Antibody variants against a Neisseria YbjN domain-containing protein

Target sequence: MMNWLKGQKTVTLKFYSLEEIAELLRDEGYRKVEMTDFFGTEMVRVSIDGRKILIGQEDNGDLQLMEILTDVPNSSEAMNEINASVRGLKAHQDELFTIFQMTLFTVEGYGISKEHILQMLKTFLRCCAGGGRILIKYA

Starting antibody Fv, with each chain numbered sequentially: VH: QVQLVESGGGLVQPGGSLRLSCAASGLTLSDSVTNWVRQAPGKGLEWVSVIGRFGATLYADSVKGRFTISRHNSKNTLYLEMNSLRPEDTAVYYCARLKYPWGFYMDVWGQGTTVTVSS VL: DIQLTQSPSSLSASVGDRVTITCQASQDIYSQLNWYQQKPGKAPKLLIYDADDLETGVPSRFSASGSGTDFTFTISSLQPEDIATYYCQHADMKDGVSLTFGGGTKVEIK

A model of the two together, with the target as the first chain:
């Protein structure tokens, strides 16, 4: 491999802070990407095509991608169907929310690239659309 | 066409009881979060109580132990049971739908029902 | 416990004037502040949520800004129908969801 390739963009694997993730999303062109408090936990929030998205971070660097849904059917049957049918998506409900969630694991010690984070966000949004189509059946 | 309509207000003596109702149409209360807000004559707005979709409740300190929020799902009706009433509970009582997650705000309000506590 | 301090408590202005109302939170609440209008004898009406988002059907002369602890609500050109009391509001999420209102600002025409 010739040394002139060192000018190519390389994949950097690291643990990114929530503020660095917010900046990554702003650089990608998402608007109103903000830090927020959500029930005592600091998270990144963003609205993408009408979806209310939260991104949280575990102490070990794992990312929690969440869509927060409101005023949707209160149905354990809907949640079970979504969990069984939409690969990689976790769905649950509580007193306030219906939550679609996907964990991005940062495999102990290895980190994750910016490119992988962006692709996982896109995958998550596609899965959320799938979950939403199932919710409509229970409306 | 979302609508909330309060009823059950009236004149009651101190120490008395009263139950307020809020009938909902155009929304399903068990899928929503709804709450009571009151306003004493000539005063500002004061939050009273909220009920979650699975029935968990929270109360303002000024009414804890005296007021009970509840919901009857098949009637699509929210209730506020008020006991040990005091003159300072005199107010117009509103029910309102809480919308969220950004901002946690009330987009739909009822017209209010008046509670007067006096001897 | 989060406290909201509205200023001023009342004001008088002429039709066409720019009106500014402030709301100060006792701690950082990010963008989590809402504004309501209440005309005499009526229920409150939502105008602005999440610091600066205008509710559908609300006239564009109403606007708001702020984050953290300092928030501002503006009527760019006061109209006779804007005679009302204006309230800011925040939802405390510490132990579930509880709501706090500012003390209100009564707006009158000179």
């Amino acid at each position: 491999m010739m040394n002139w390739l060192k000018g190519q963009k390389t994949v950097t694997l690291k643990f990114y802070s929530l503020e660095e993730i917010a900046e990554l999303l702003r650089d990608e062109g998402y608007r109103k990407v903000e830090m927020t408090d959500f029930f005592g936990t600091e998270m990144v929030r963003v609205s993408i095509d009408g979806r209310k998205i939260l991104i949280g971070q575990e102490d070990n660097g794992d990312l929690q991608l969440m869509e927060i849904l409101t005023d949707v059917p209160n149905s354990s049957e809907a949640m079970n169907e979504i969990n069984a049918s939409v690969r990689g998506l976790k769905a649950h409900q509580d007193e306030l929310f219906t939550i679609f969630q996907m964990t991005l694991f940062t495999v102990e010690g290895y980190g994750i690239s910016k490119e992988h984070i962006l692709q996982m966000l896109k995958t998550f949004l596609r899965c959320c659309a799938g979950g939403g189509r199932i919710l409509i059946k229970y409306a | 066409q979302v609508q909330l309509v309060e009823s059950g207000g009236g004149l009651v003596q101190p120490g008395g009881s009263l139950r307020l109702s809020c009938a909902a149409s155009g929304l399903t209360l068990s899928d929503s979060v709804t709450n009571w807000v009151r306003q004493a004559p000539g005063k500002g707005l004061e939050w009273v109580s909220v009920i979650g979709r699975f029935g968990a409740t929270l109360y303002a300190d000024s009414v804890k132990g005296r007021f009970t929020i509840s919901r009857h799902n098949s009637k699509n009706t929210l209730y506020l049971e008020m006991n040990s009433l005091r003159p300072e509970d005199t107010a117009v009582y509103y029910c309102a739908r809480l919308k969220y997650p950004w901002g946690f705000y009330m987009d739909v309000w009822g017209q209010g029902t008046t509670v007067t506590v006096s001897s | 416990d989060i406290q909201l301090t509205q200023s001023p408590s009342s004001l008088s202005a002429s039709v066409g004037d720019r009106v500014t109302i402030t709301c100060q939170a006792s701690q950082d609440i990010y963008s989590q502040l809402n504004w309501y209008q209440q005309k005499p004898g009526k229920a409150p009406k939502l105008l602005i949520y999440d610091a600066d988002d205008l509710e559908t059907g609300v006239p564009s002369r109403f606007s708001a800004s702020g984050s953290g602890t300092d928030f501002t609500f503006t009527i760019s050109s006061l109209q006779p129908e804007d005679i009302a009391t204006y309230y800011c509001q925040h939802a405390d999420m510490k132990d579930g969801v509880s709501l706090t209102f500012g003390g209100g600002t009564k707006v009158e025409i000179k």

The structures and the effects on binding described here are all computational predictions, not measurements.

1. Q: Does heavy Y100F compromise predicted binding? A: It doesn't; it strengthens it, and this variant becomes the current lead. In CDR-H3, Tyr100 lies against target Thr70, Leu96 and Phe97 and hydrogen-bonds to the Leu96 backbone. Phe100 gives up that bond and settles among target Phe38, Ile68 and Phe97. These nonpolar neighbours probably suit a ring with no hydroxyl. The gain comes even though heavy Lys99 loses its salt bridge to target Asp71.

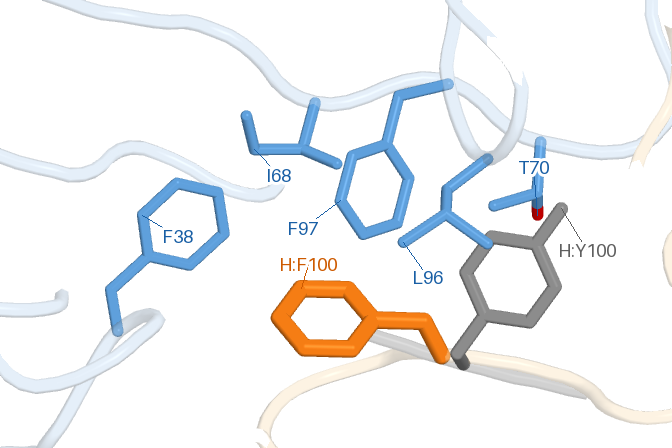
Heavy Y100F with target Phe38, Ile68, Thr70, Leu96 and Phe97, showing the old side chain in gray, the new one in orange and the target in blue. Dashes in these pictures mark polar contacts in a single prediction; some don't hold up in repeat predictions, and the text doesn't count them.

2. Q: Is heavy S32D worth synthesizing for tighter binding? A: Probably not; predicted binding looks unchanged, so the current lead stays. Ser32 in CDR-H1 hydrogen-bonds to target Asp71, whereas Asp32 puts a negative charge beside that acid. A new hydrogen bond from heavy Arg53 to target Asn74 may offset the expected repulsion.

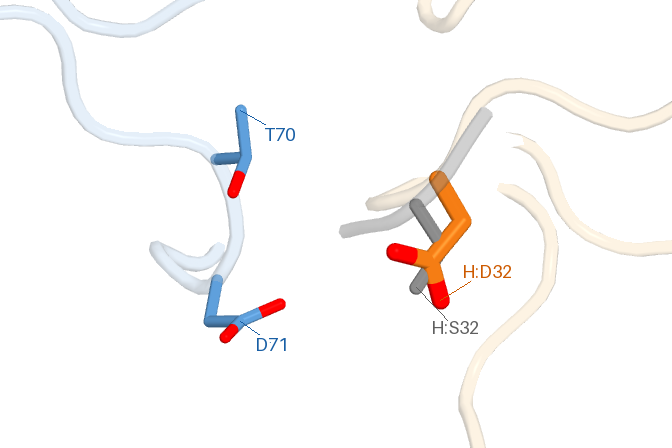
Heavy S32D with target Thr70 and Asp71.

3. Q: Is light S31H a gain-of-affinity mutation? A: No, predicted affinity holds steady, and the mutation is not kept. Ser31 in CDR-L1 hydrogen-bonds to target Arg45. His31 instead rests against Arg45 and neighbouring Glu34, apparently an even trade of a polar bond for broader contact.

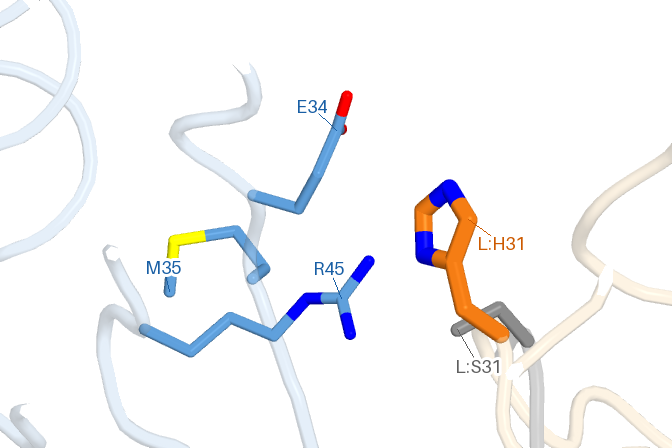
Light S31H with target Glu34, Met35 and Arg45.

4. Q: Does heavy D31N with heavy F104A gain or lose affinity against the current lead? A: Neither; modelled affinity is conserved, and the lead stands. In CDR-H1, Asn31 keeps the contacts Asp31 makes with target Asp71, Val72 and Pro73, along with the hydrogen bond to the Asn74 backbone. In CDR-H3, Phe104 touches target Phe39 and Phe97, while Ala104 makes no lasting contact. Either the ring contributes little, or removing a negative charge near Asp71 compensates for its loss.

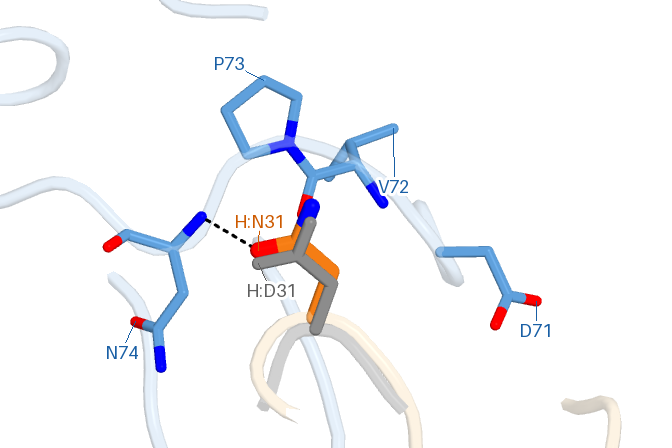
Heavy D31N with target Asp71, Val72, Pro73 and Asn74.

5. Q: Do heavy S32R and light S31R together compromise binding? A: No, predicted binding is intact but no better, so neither is kept. Heavy Arg32 replaces serine's hydrogen bond to target Asp71 with a salt bridge. Light Arg31 loses serine's bond to target Arg45 and touches Glu34, bringing its positive charge close to target Lys32 and Arg45. Attraction at one site may cancel repulsion at the other, or both sites may simply be tolerant.

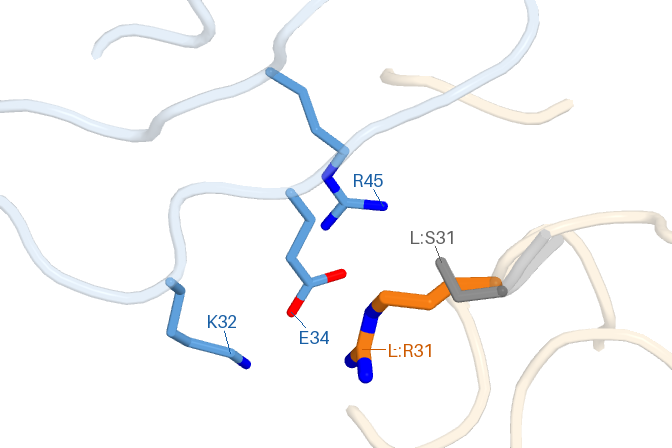
Light S31R with target Lys32, Glu34 and Arg45.

6. Q: Is light G96R worth making if the goal is higher affinity? A: Probably not; computed binding is about the same, and the current lead remains. Gly96 in CDR-L3 only grazes target Phe39, and Arg96 finds no consistent partner. Nearby, heavy Phe104 slips off Phe39 without evident cost. A long charged side chain seems to add little when it has nothing to pair with.

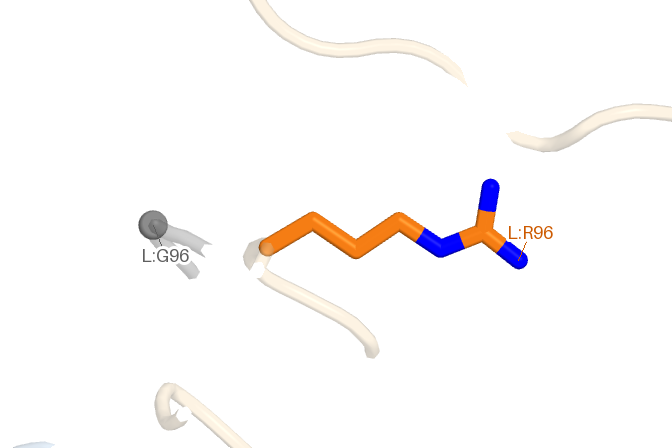
Light G96R, with no target residue near enough to be drawn.

7. Q: Is light Y30R with light S31I a gain-of-affinity combination? A: No, it sharply reduces predicted affinity and is discarded. Tyr30 in CDR-L1 lies along target Met35, Thr36, Asp37 and Glu42 and hydrogen-bonds to Glu42. Arg30 forms a salt bridge with Glu42 but no longer covers Asp37, and light Gln32 loses its bond to the Asp37 backbone. Ile31 touches target Glu34 and Arg45 but cannot hydrogen-bond through its side chain. Since position 31 has tolerated histidine, losing the tyrosine's fit along this strand is a plausible cause, though a greasy isoleucine between charges could also contribute.

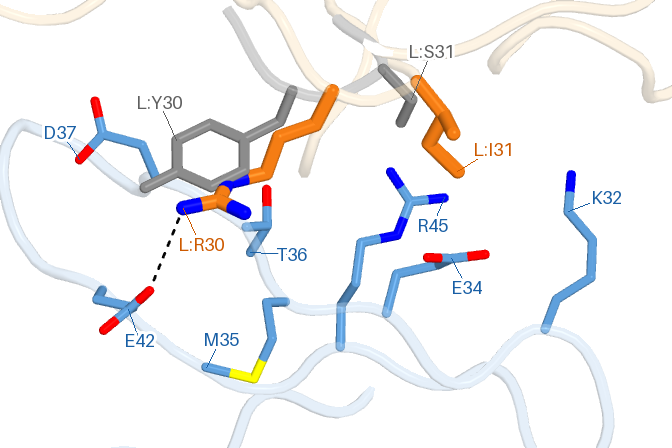
Light Y30R and S31I with target Lys32, Glu34, Met35, Thr36, Asp37, Glu42 and Arg45.

8. Q: Does heavy F104Y gain or lose affinity compared with the current lead? A: It is predicted to lose affinity, so Phe104 stays. Phenylalanine touches both target Phe39 and Phe97, while tyrosine keeps only Phe97. That lost contact is an incomplete explanation, because the alanine variant gives up both without a net penalty. The added hydroxyl may be awkward to accommodate among these nonpolar rings.

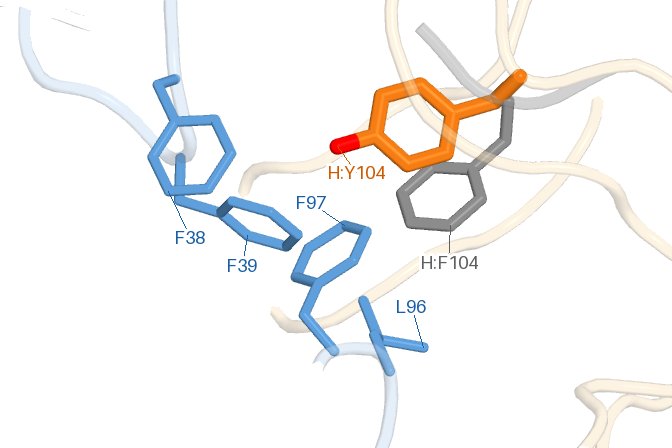
Heavy F104Y with target Phe38, Phe39, Leu96 and Phe97.

9. Q: Do heavy V33L and heavy F100L compromise binding? A: No, binding is expected to hold at about the same level, and the lead is unchanged. Leu33 in CDR-H1 meets target Leu96 just as valine does. Leu100 abandons the ring's contacts with target Phe38, Ile68 and Phe97 and only brushes Lys52 and Thr70. The larger residue at 33 or a restored salt bridge from heavy Lys99 to target Asp71 may compensate, but the contacts do not settle the matter.

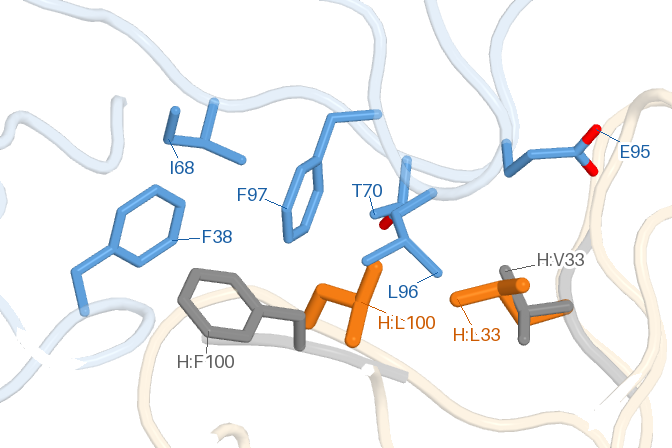
Heavy F100L and V33L with target Phe38, Ile68, Thr70, Glu95, Leu96 and Phe97.

10. Q: Is heavy F100S with light S31D worth synthesizing for tighter binding? A: No, it is predicted to bind worse, and both mutations are dropped. Light Asp31 turns serine's hydrogen bond with target Arg45 into a salt bridge. Heavy Ser100, however, leaves the Phe38 and Ile68 surface of the target and only skims Thr70 and Phe97, while heavy Arg53 also loses contact with the Phe97 side chain. Taken with the leucine variant, this suggests that position 100 benefits from nonpolar bulk, although the effect of Asp31 is not separated out.

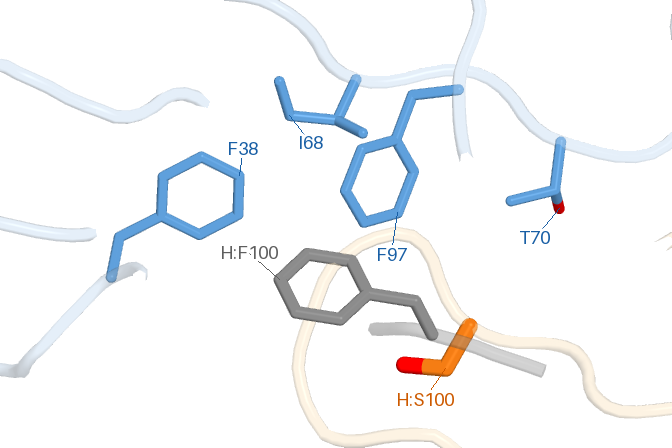
Heavy F100S with target Phe38, Ile68, Thr70 and Phe97.

11. Q: Is heavy K99L with heavy W102F a gain-of-affinity combination? A: Yes, predicted affinity improves, and both CDR-H3 mutations enter the current lead. Lys99 sits at the fringe of target Thr70 and Asp71, whereas Leu99 makes firmer contact with Asp71. Phe102 covers the same strand residues as tryptophan: target Arg45, Val46, Lys52, Ile53 and Leu54. Shedding a poorly paired charge may help, as may a more compact ring, but neither mutation is tested alone.

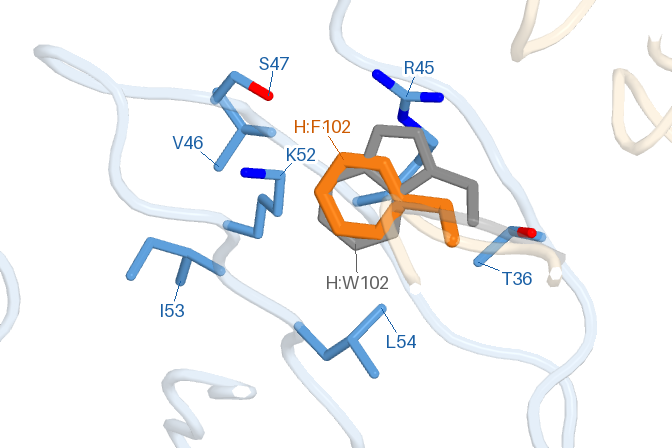
Heavy W102F with target Thr36, Arg45, Val46, Ser47, Lys52, Ile53 and Leu54.

12. Q: Does heavy F54R with heavy P101G gain or lose affinity against the current lead? A: It gains predicted affinity and takes over as the lead. Like Phe54 in CDR-H2, Arg54 lies against target Gln93, Asp94 and Glu95 and keeps a main-chain hydrogen bond to Glu95. It leaves Asn74 but adds a bond to the Gln93 backbone. In CDR-H3, Pro101 rests on target Lys52, which Gly101 hardly reaches, and light Asp53 now forms a salt bridge with that lysine. Arginine may suit the acidic loop, or glycine may give CDR-H3 useful room and flexibility.

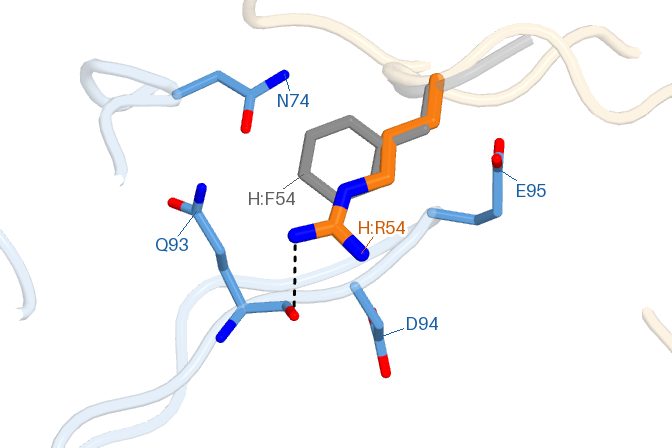
Heavy F54R with target Asn74, Gln93, Asp94 and Glu95.

13. Q: Does the reversion heavy R54F compromise binding? A: No, modelled binding is essentially the same, and the lead keeps Arg54. Phenylalanine gives up the hydrogen bond to the target Gln93 backbone, regains contact with Asn74 and retains the main-chain bond to Glu95. With Gly101 still present, this suggests that the preceding gain owes more to P101G than to arginine.

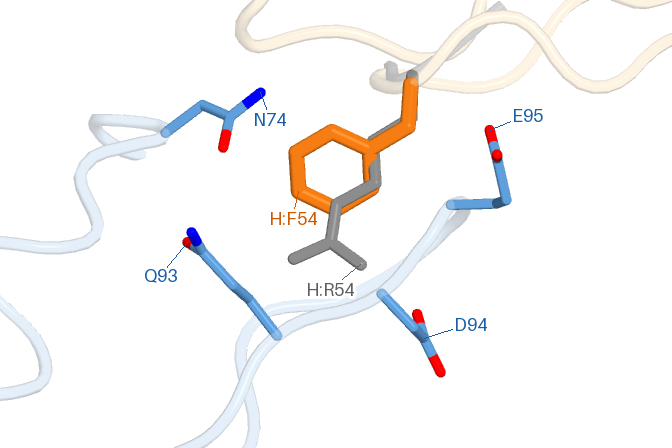
Heavy R54F with target Asn74, Gln93, Asp94 and Glu95.

14. Q: Is heavy R54H worth making for higher affinity? A: Probably not; predicted binding barely shifts, so Arg54 remains. His54 hydrogen-bonds to target Asn74 in place of the Gln93 backbone and still lies along Gln93, Asp94 and Glu95. Phenylalanine, arginine and histidine all preserve the main-chain bond to Glu95, which may explain why they are interchangeable here.

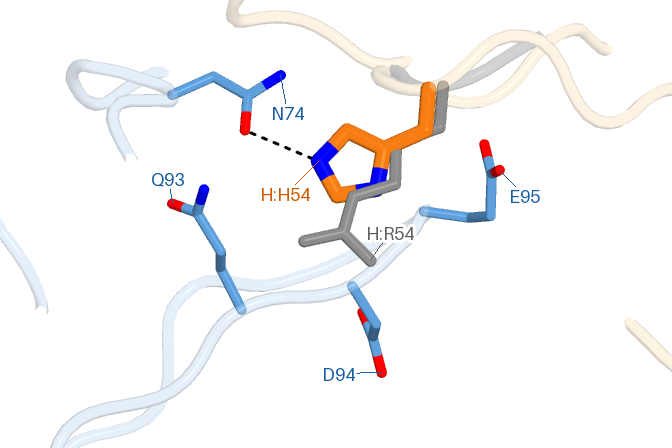
Heavy R54H with target Asn74, Gln93, Asp94 and Glu95.

The best design overall is variant 12, which carries heavy F54R, K99L, Y100F, P101G and W102F with the original light chain. It is predicted to bind far better than the starting antibody, and its interface is modelled with confidence.

Final sequence: VH: QVQLVESGGGLVQPGGSLRLSCAASGLTLSDSVTNWVRQAPGKGLEWVSVIGRRGATLYADSVKGRFTISRHNSKNTLYLEMNSLRPEDTAVYYCARLLFGFGFYMDVWGQGTTVTVSS VL: DIQLTQSPSSLSASVGDRVTITCQASQDIYSQLNWYQQKPGKAPKLLIYDADDLETGVPSRFSASGSGTDFTFTISSLQPEDIATYYCQHADMKDGVSLTFGGGTKVEIK

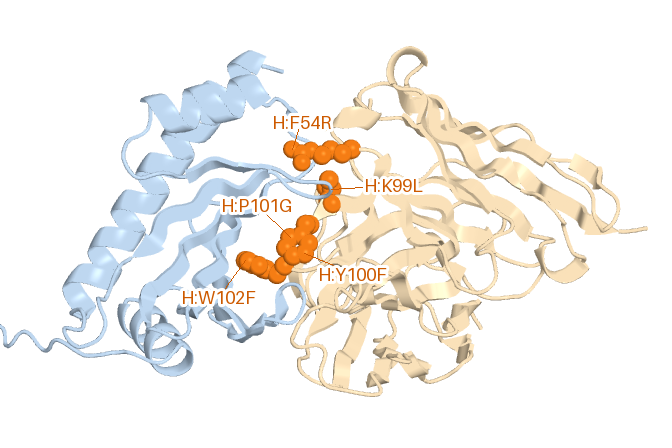
The final complex, with the target in pale blue, the antibody in pale orange and the side chains that differ from the start as orange spheres.

What does this target want from a binder? The predictions favor nonpolar side chains in CDR-H3. Phenylalanine at heavy 100, against target Phe38, Ile68 and Phe97, is the clearest single improvement. The best design also has phenylalanine at heavy 102, over target Arg45, Val46, Lys52 and Leu54, together with heavy Leu99 and Gly101, whose separate contributions are less certain.

Around that core, the models retain a polar rim. Heavy residues 53 to 56 hold target Glu95 through main-chain hydrogen bonds, and position 54 accepts a ring or an arginine. Heavy Ser32 and Arg97 engage target Asp71, while light Asp50, Asp52 and Asp53 face target Lys32 and Lys52. Light Tyr30 and Gln32 follow the target strand around Thr36 and look worth preserving.

The predictions argue against tyrosine at heavy 100 or 104, light Arg30 paired with Ile31, and heavy Ser100 paired with light Asp31. They also caution against choosing a mutation for its salt bridge alone, since the variants that introduce one at heavy 32, light 30 or light 31 show no predicted gain.